# Side-chain swaps in a nanobody against ferrous iron transport protein A

The target was bacterial ferrous iron transport protein A: MESVMKLSECRSGDIVLITEIDSHVSGTLRLRELGVLEGVDLKVIKSSNPMLLHVNESRIALDRELAAAISVNYMVSASGNQTC

The starting nanobody, numbered sequentially along its chain, was: QVQLVESGGGLVQAGGSLRLSCAVSGRTFGTPAMGWFRQAPGKEREFVAGIISSDGDTYVADSAKGRFTISRDNAKNSVYLQMDSLKPEDTALYYCAAMHLVIDEDSFPEENFDYWGQGTQVTVSS

This is the structural model for those sequences.
């Protein structure tokens, strides 16, 4: 059974690898223009709404709708050591 | 899905005040940035004011600085534009807008906004 984790489900401190971005959601083109795409890792700074991320040496805040459009695997979990 | 509905427009005399409201609906209100734009007849739409959700920082266009104030009320899922000392040149259709994402920037380019309201008319008579 394969579990698909969404960025919106991540907690503060998680480090994740982007595995898929749903290109039907508004804002995904702008993400890609910023270099945020499949194969890029990011750190969740705050898991609030909006969510605060660190990626590609920048801080990005995004709403929950966009965060739910991004599939990820854990690289480092705030609650444990987990690799994606 | 996020929907934005403006209200509070109308006819007002020069020197008067209006407060525009933008009601935000959707499952979870959490847009990282919101703003107000306006479009006068025959002109391009222009930025008026914006607010960043994370720290509450506000930005106001030079044409409105000192006269307009943007604010947010999270309990009511609403954003407001308080317009004081109104001038006839403020006459326009006013739009509320919101972004899916923001990075640290000192500007609010129209192309970064993903959600738009239908607009509310403000008419300032002399």

All complexes were modelled, and the binding outcomes drawn from them are predictions rather than measurements.

## CDR1 and CDR3 around target R30, I60 and D63

The first variant combined P32->S, H100->R and N112->D. In the starting template, binder P32 lay against target P50 and A61 to D63, H100 hydrogen-bonded to target D63, and N112 to target R30. On this prediction, the swaps would make binding far weaker. No reliable pose emerged to show which was responsible, and the template was retained.

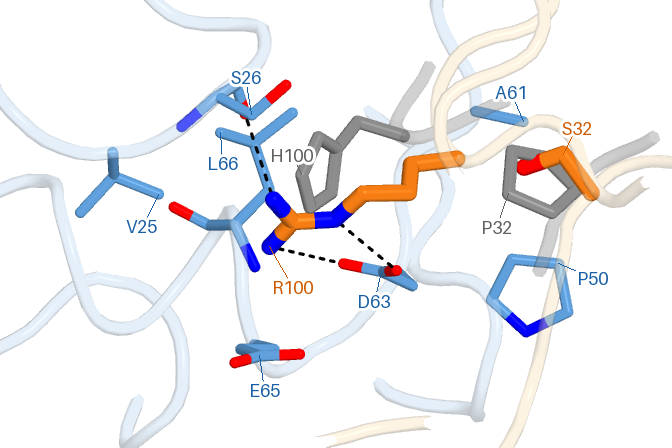
Binder H100->R and P32->S near target P50, D63 and E65, with old side chains gray, new ones orange and target residues blue. These views use one predicted model apiece and draw its polar contacts as dashes; the text counts only contacts that most of the models share.

T28->R, I103->R and N112->K replaced residues that respectively grazed target N49, rested on target L34 and I60, and hydrogen-bonded to target R30. Computed scoring placed this variant below the template. Its contacts were uncertain, but added positive charge may have been unwelcome near target R30.

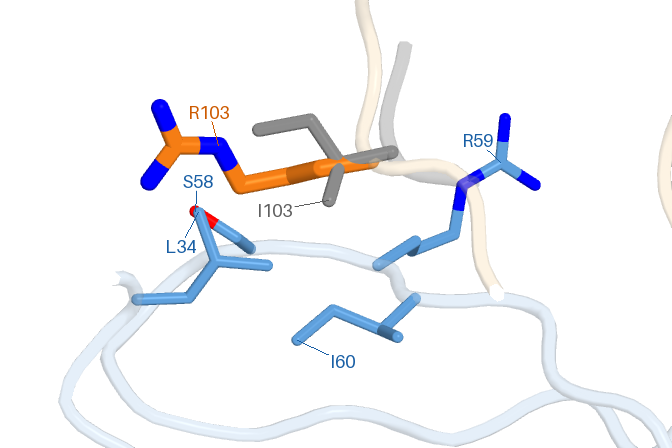
Binder I103->R beside target L34 and I60.

P32->S was next paired with I103->F, altering side chains that met target P50 and I60, respectively. The model suggested that the pair left affinity much lower than before. No dependable pose was found; losing proline's rigidity or crowding the interface with phenylalanine could each have contributed.

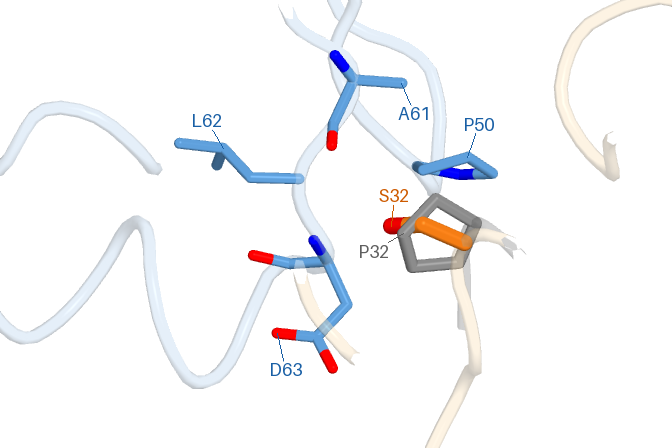
Binder P32->S against target P50, A61, L62 and D63.

F29->Y and D114->Q changed a residue that brushed target N49 and one that hydrogen-bonded to target S26. What they produced was far weaker predicted binding. The binder could not be placed with confidence, although the longer, neutral glutamine may have been a poorer partner for that serine.

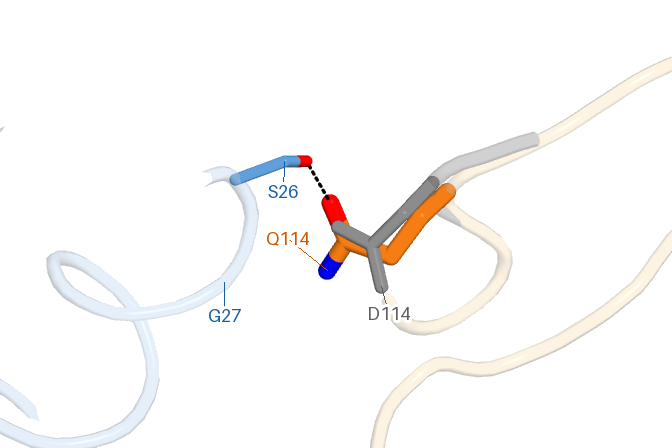
Binder D114->Q near target S26 and G27.

V102->I altered a residue whose backbone paired with target A61, while N112->V removed an amide at target R30. On this prediction, binding would be about the same, so the template stayed. The backbone pairing survived, and binder V112 touched target R30 without a hydrogen bond, suggesting that this bond was dispensable here. Binder P32 also lost contact with target D63.

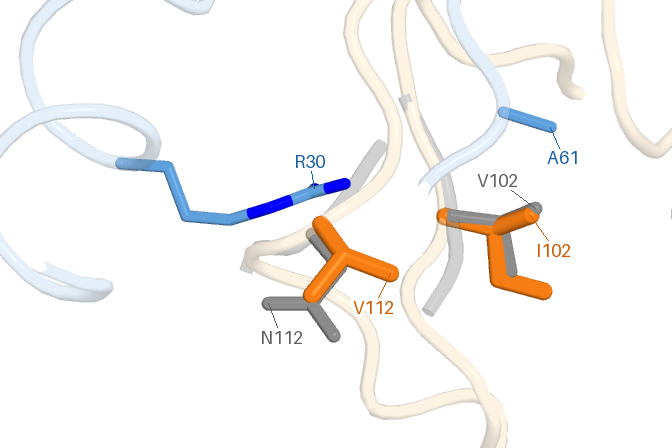
Binder V102->I and N112->V with target R30 and A61.

## The interface from target N49 and P50 to E65

T28->L, P32->S and Y115->H affected a glancing contact with target N49, the packing around target P50 and a hydrogen bond to target E65. Scored against the target, the modelled variant fell below the template. Its geometry was unresolved, but P32->S had now accompanied losses in different combinations, hinting that the proline mattered.

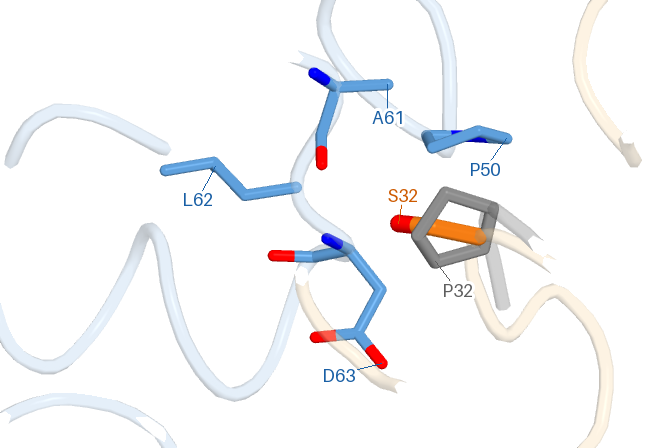
Binder P32->S beside target P50 and A61 to D63.

G30->A, L101->V and Y115->E came next. Binder G30 had skimmed target N49, P50 and D63; L101 had nestled among target R30, L31, I60, L62 and L66; and Y115 had bonded to target E65. The model suggested lower affinity than before. It gave no trustworthy pose, but valine may have underfilled the hydrophobic pocket, and glutamate may have repelled target E65.

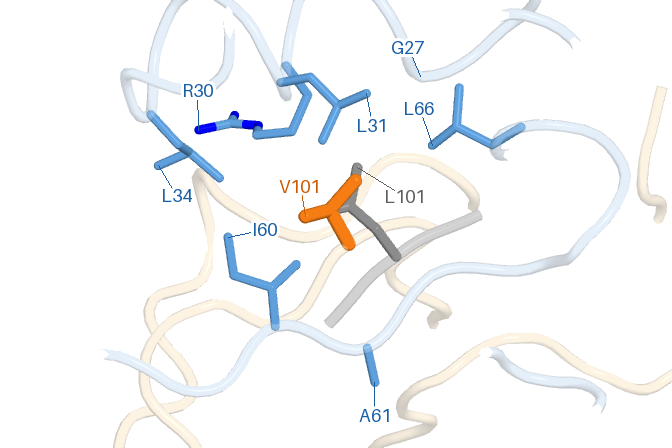
Binder L101->V among target R30, L31, L34, I60 and L66.

S53->L, H100->T and D114->T replaced a residue resting on target P50 and the hydrogen-bond partners of target D63 and S26. The predicted result was much weaker binding. New contacts could not be assigned, though threonine probably could not match histidine's reach from target S26 to L66.

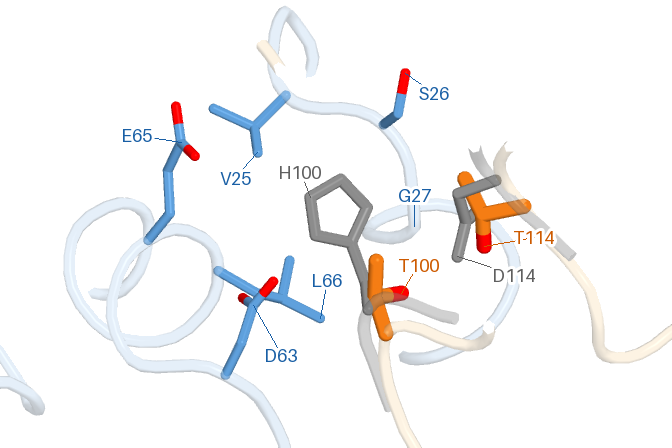
Binder H100->T and D114->T near target S26, G27, D63 and E65.

T28->A, I103->L and D114->T changed residues adjoining target N49, I60 and S26, respectively. On this prediction, the combination would weaken binding. With no settled pose, the cause remained open, although every variant lacking binder D114 had fared poorly.

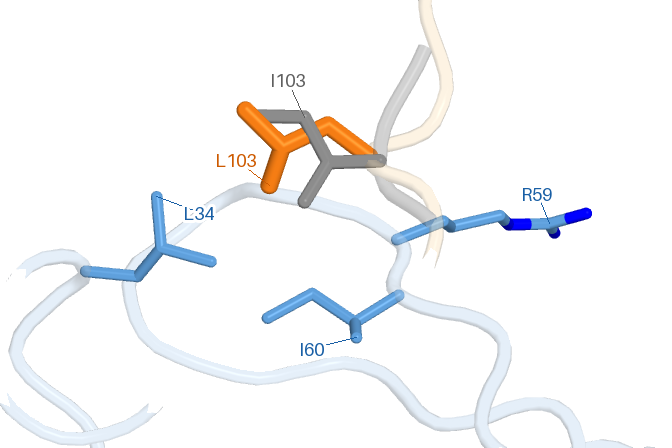
Binder I103->L beside target L34, R59 and I60.

D104->T and Y115->H altered a faint contact with target R59 and the hydrogen bond to target E65. Computed scoring put the pair far below the template. The modelled placement was too uncertain to explain so large a drop.

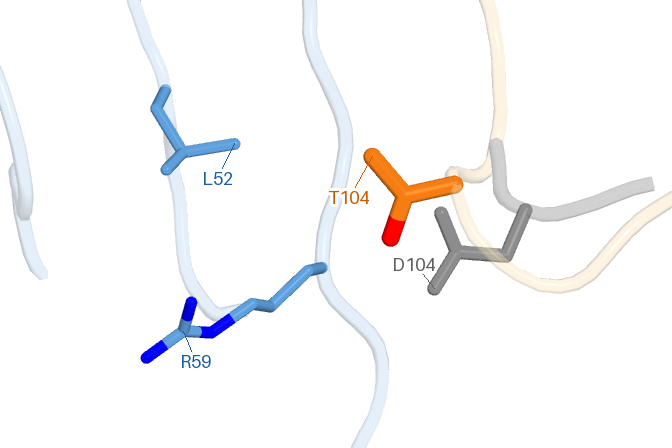
Binder D104->T near target L52 and R59.

V102->I, N112->Y and Y115->E involved residues hydrogen-bonded to target A61, R30 and E65, respectively. The model indicated that they lowered affinity. No clear pose resulted. Because V102->I had been tolerated earlier, suspicion fell on the bulky tyrosine or on the new acid near target E65.

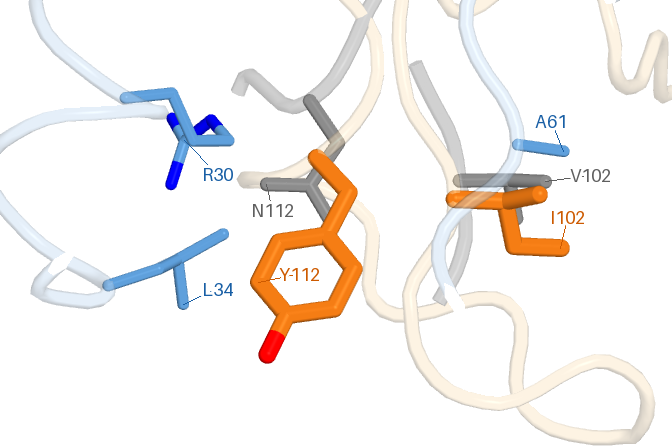
Binder V102->I and N112->Y with target R30, L34 and A61.

G30->T added a side chain where the binder had skirted target N49, P50 and D63, and Y115->M removed the partner of target E65. What the pair produced in the model was far weaker binding. Its contacts were undetermined; CDR1 may have needed glycine's small size, and methionine lacked tyrosine's hydrogen-bond donor.

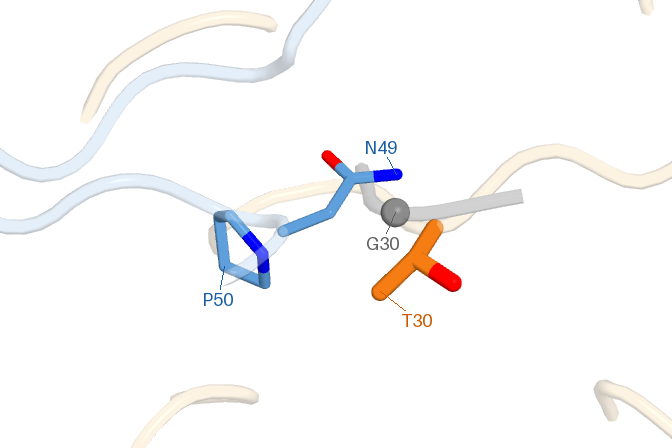
Binder G30->T beside target N49 and P50.

## CDR2 and CDR3 at the target's helices and P50 loop

S53->G, H100->Q and I103->L changed residues lying against target P50, D63 and I60, respectively. On this prediction, binding would be weaker. The complex was poorly defined, but glutamine, like arginine and threonine before it, may not have reproduced histidine's combined packing and hydrogen bonding.

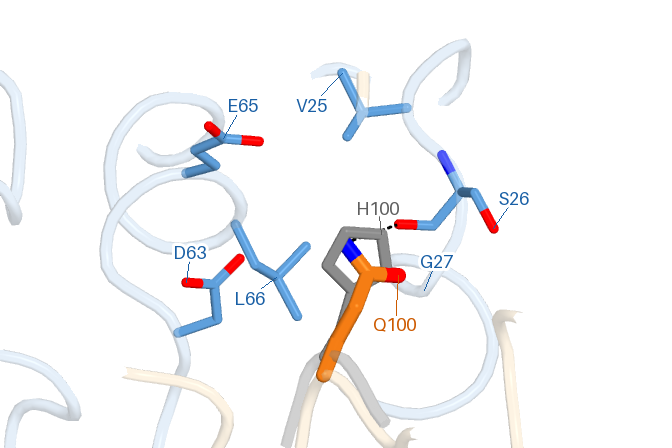
Binder H100->Q among target S26, D63, E65 and L66.

T28->H, N112->Q and Y115->F modified a light touch on target N49 and the hydrogen bonds to target R30 and E65. Scoring of the modelled variant placed it below the template. No firm pose was available, although phenylalanine's lack of a hydroxyl for target E65 offered one plausible cause.

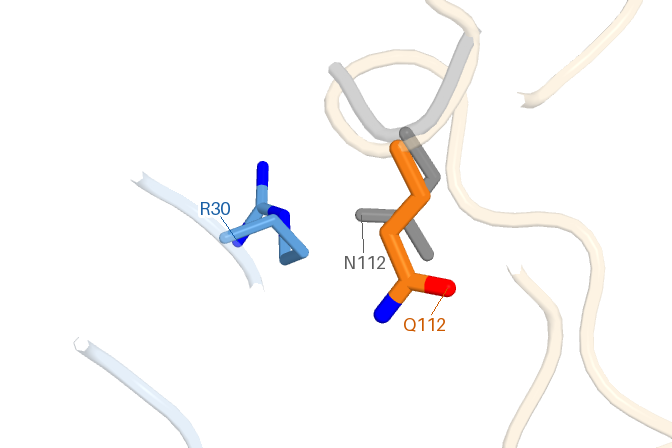
Binder N112->Q next to target R30.

S54->I changed a CDR2 residue with no consistent target contact, and L101->F enlarged the side chain among target R30, L31, I60, L62 and L66. The model suggested that the pair left affinity higher than before, and this variant became the template.

Binder I54 now rested on target P50. Binder F101 kept leucine's contacts, including the backbone hydrogen bond to target R30, and also reached target G27 and L34. Nearby, binder D114 gained packing against target S26, while H100 lost it against target G27. The aromatic ring probably filled the pocket more fully, consistent with the loss when valine was included, but the new nonpolar contact in CDR2 could equally have contributed.

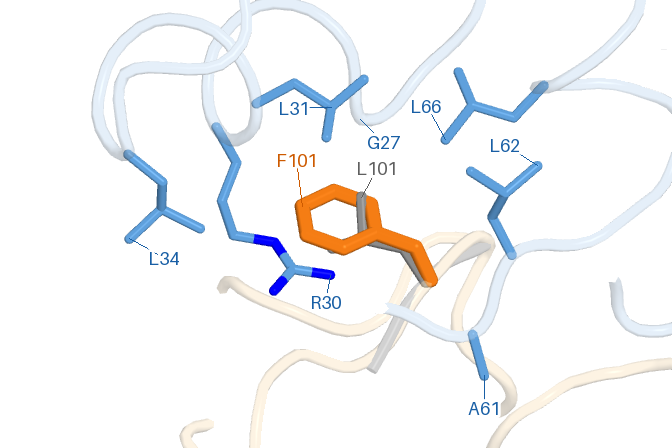
Binder L101->F among target G27, R30, L31, L34, L62 and L66.

## CDR3 along the target's S58 to L62 strand and at E65

D104->N and Y115->H were made in the new template, where binder D104 hydrogen-bonded to the backbone of target R59, and Y115 to target E65. What they produced was weaker predicted binding. Binder N104 preserved the bonding and added contact with target S58, whereas H115 scarcely reached target E65. That lost bond was the likelier cause, although removing a negative charge near target R59 may also have mattered.

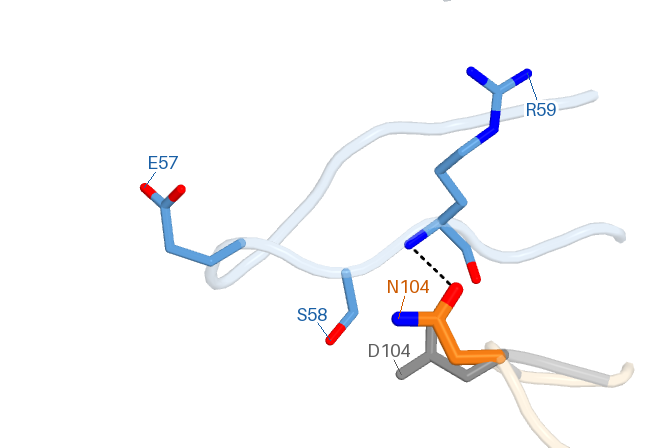
Binder D104->N alongside target E57, S58 and R59.

H100->Y, I103->V and Y115->R followed. Binder H100 had hydrogen-bonded to target S26 and D63, I103 had touched target L34, S58 and I60, and Y115 had bonded to target E65. On this prediction, the swaps would weaken binding greatly. No credible pose was obtained, but tyrosine may have been another poor fit for the histidine's site.

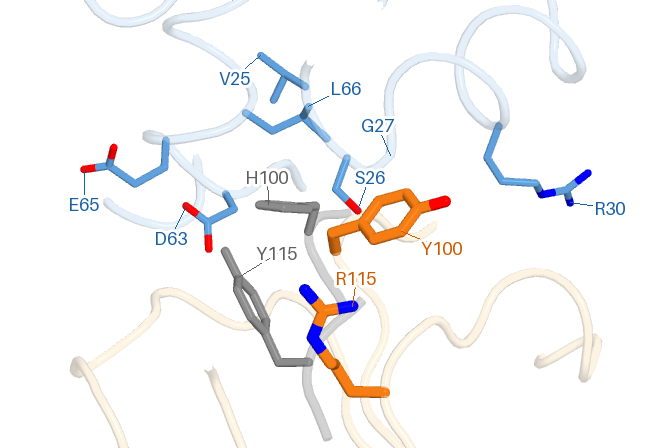
Binder H100->Y and Y115->R near target S26, D63, E65 and L66.

V102->I, I103->T and D104->E changed consecutive residues that ran along target A61, I60 and R59. Computed scoring placed this variant above the template, and all three swaps were kept. The backbone hydrogen bonds to target A61 and R59 persisted. Binder T103 touched only target I60, and E104 exchanged aspartate's side-chain hydrogen bond for packing against target R59. The longer acid may have suited that arginine, while the β-branched isoleucine and threonine maintained an extended backbone, but the contacts did not single out a cause.

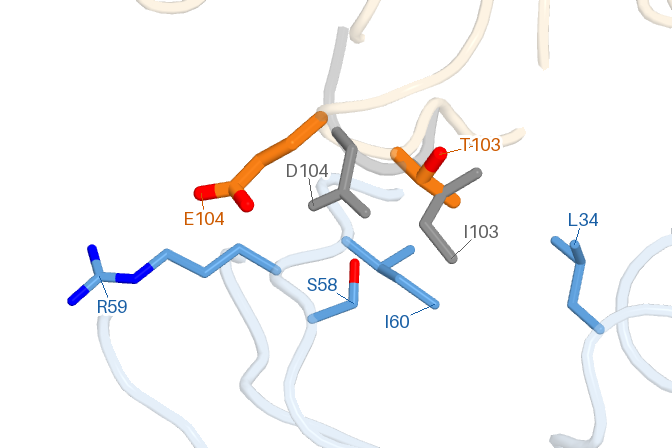
Binder I103->T and D104->E beside target L34, S58, R59 and I60.

## The interface as a whole

The best design carried S54->I, L101->F, V102->I, I103->T and D104->E: QVQLVESGGGLVQAGGSLRLSCAVSGRTFGTPAMGWFRQAPGKEREFVAGIISIDGDTYVADSAKGRFTISRDNAKNSVYLQMDSLKPEDTALYYCAAMHFITEEDSFPEENFDYWGQGTQVTVSS

Its predicted binding was far better than that of the starting nanobody, with moderate confidence in the modelled interface. That interface also included a salt bridge between binder D106 and target R30.

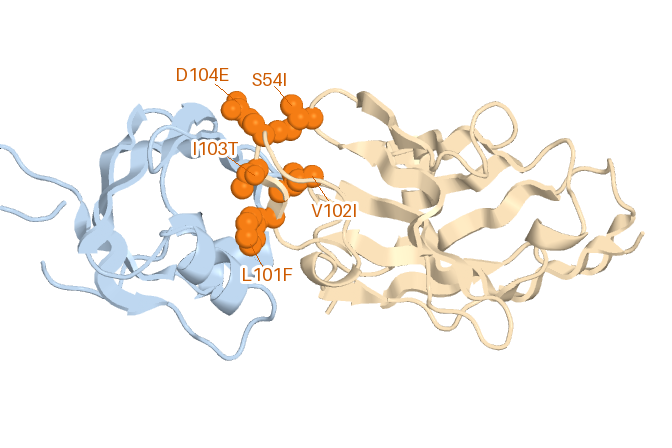
The whole final complex, with the target pale blue, the binder pale orange and side chains that differ from the start as orange spheres.

The predictions favored a binder whose CDR3 filled the hydrophobic pocket lined by target L31, L34, I60, L62 and L66 and paired its backbone with target R59 and A61. On the binder, this meant a large nonpolar side chain such as phenylalanine at 101, β-branched residues at 102 and 103, and an acid at 104. Binder P32 and a nonpolar residue at 54 covered target P50. Polar contacts completed the site: binder H100 with target D63, binder D114 with target S26, and binder Y115 with target E65.

The predictions disfavored every variant that replaced binder G30, P32, H100, D114 or Y115, as well as those that shrank binder residue 101 or put arginine, phenylalanine or leucine at 103. Because swaps always came in groups, these preferences are inferences about each position. They point toward preserving the proline and the polar anchors while extending nonpolar contact in the pocket and at target P50.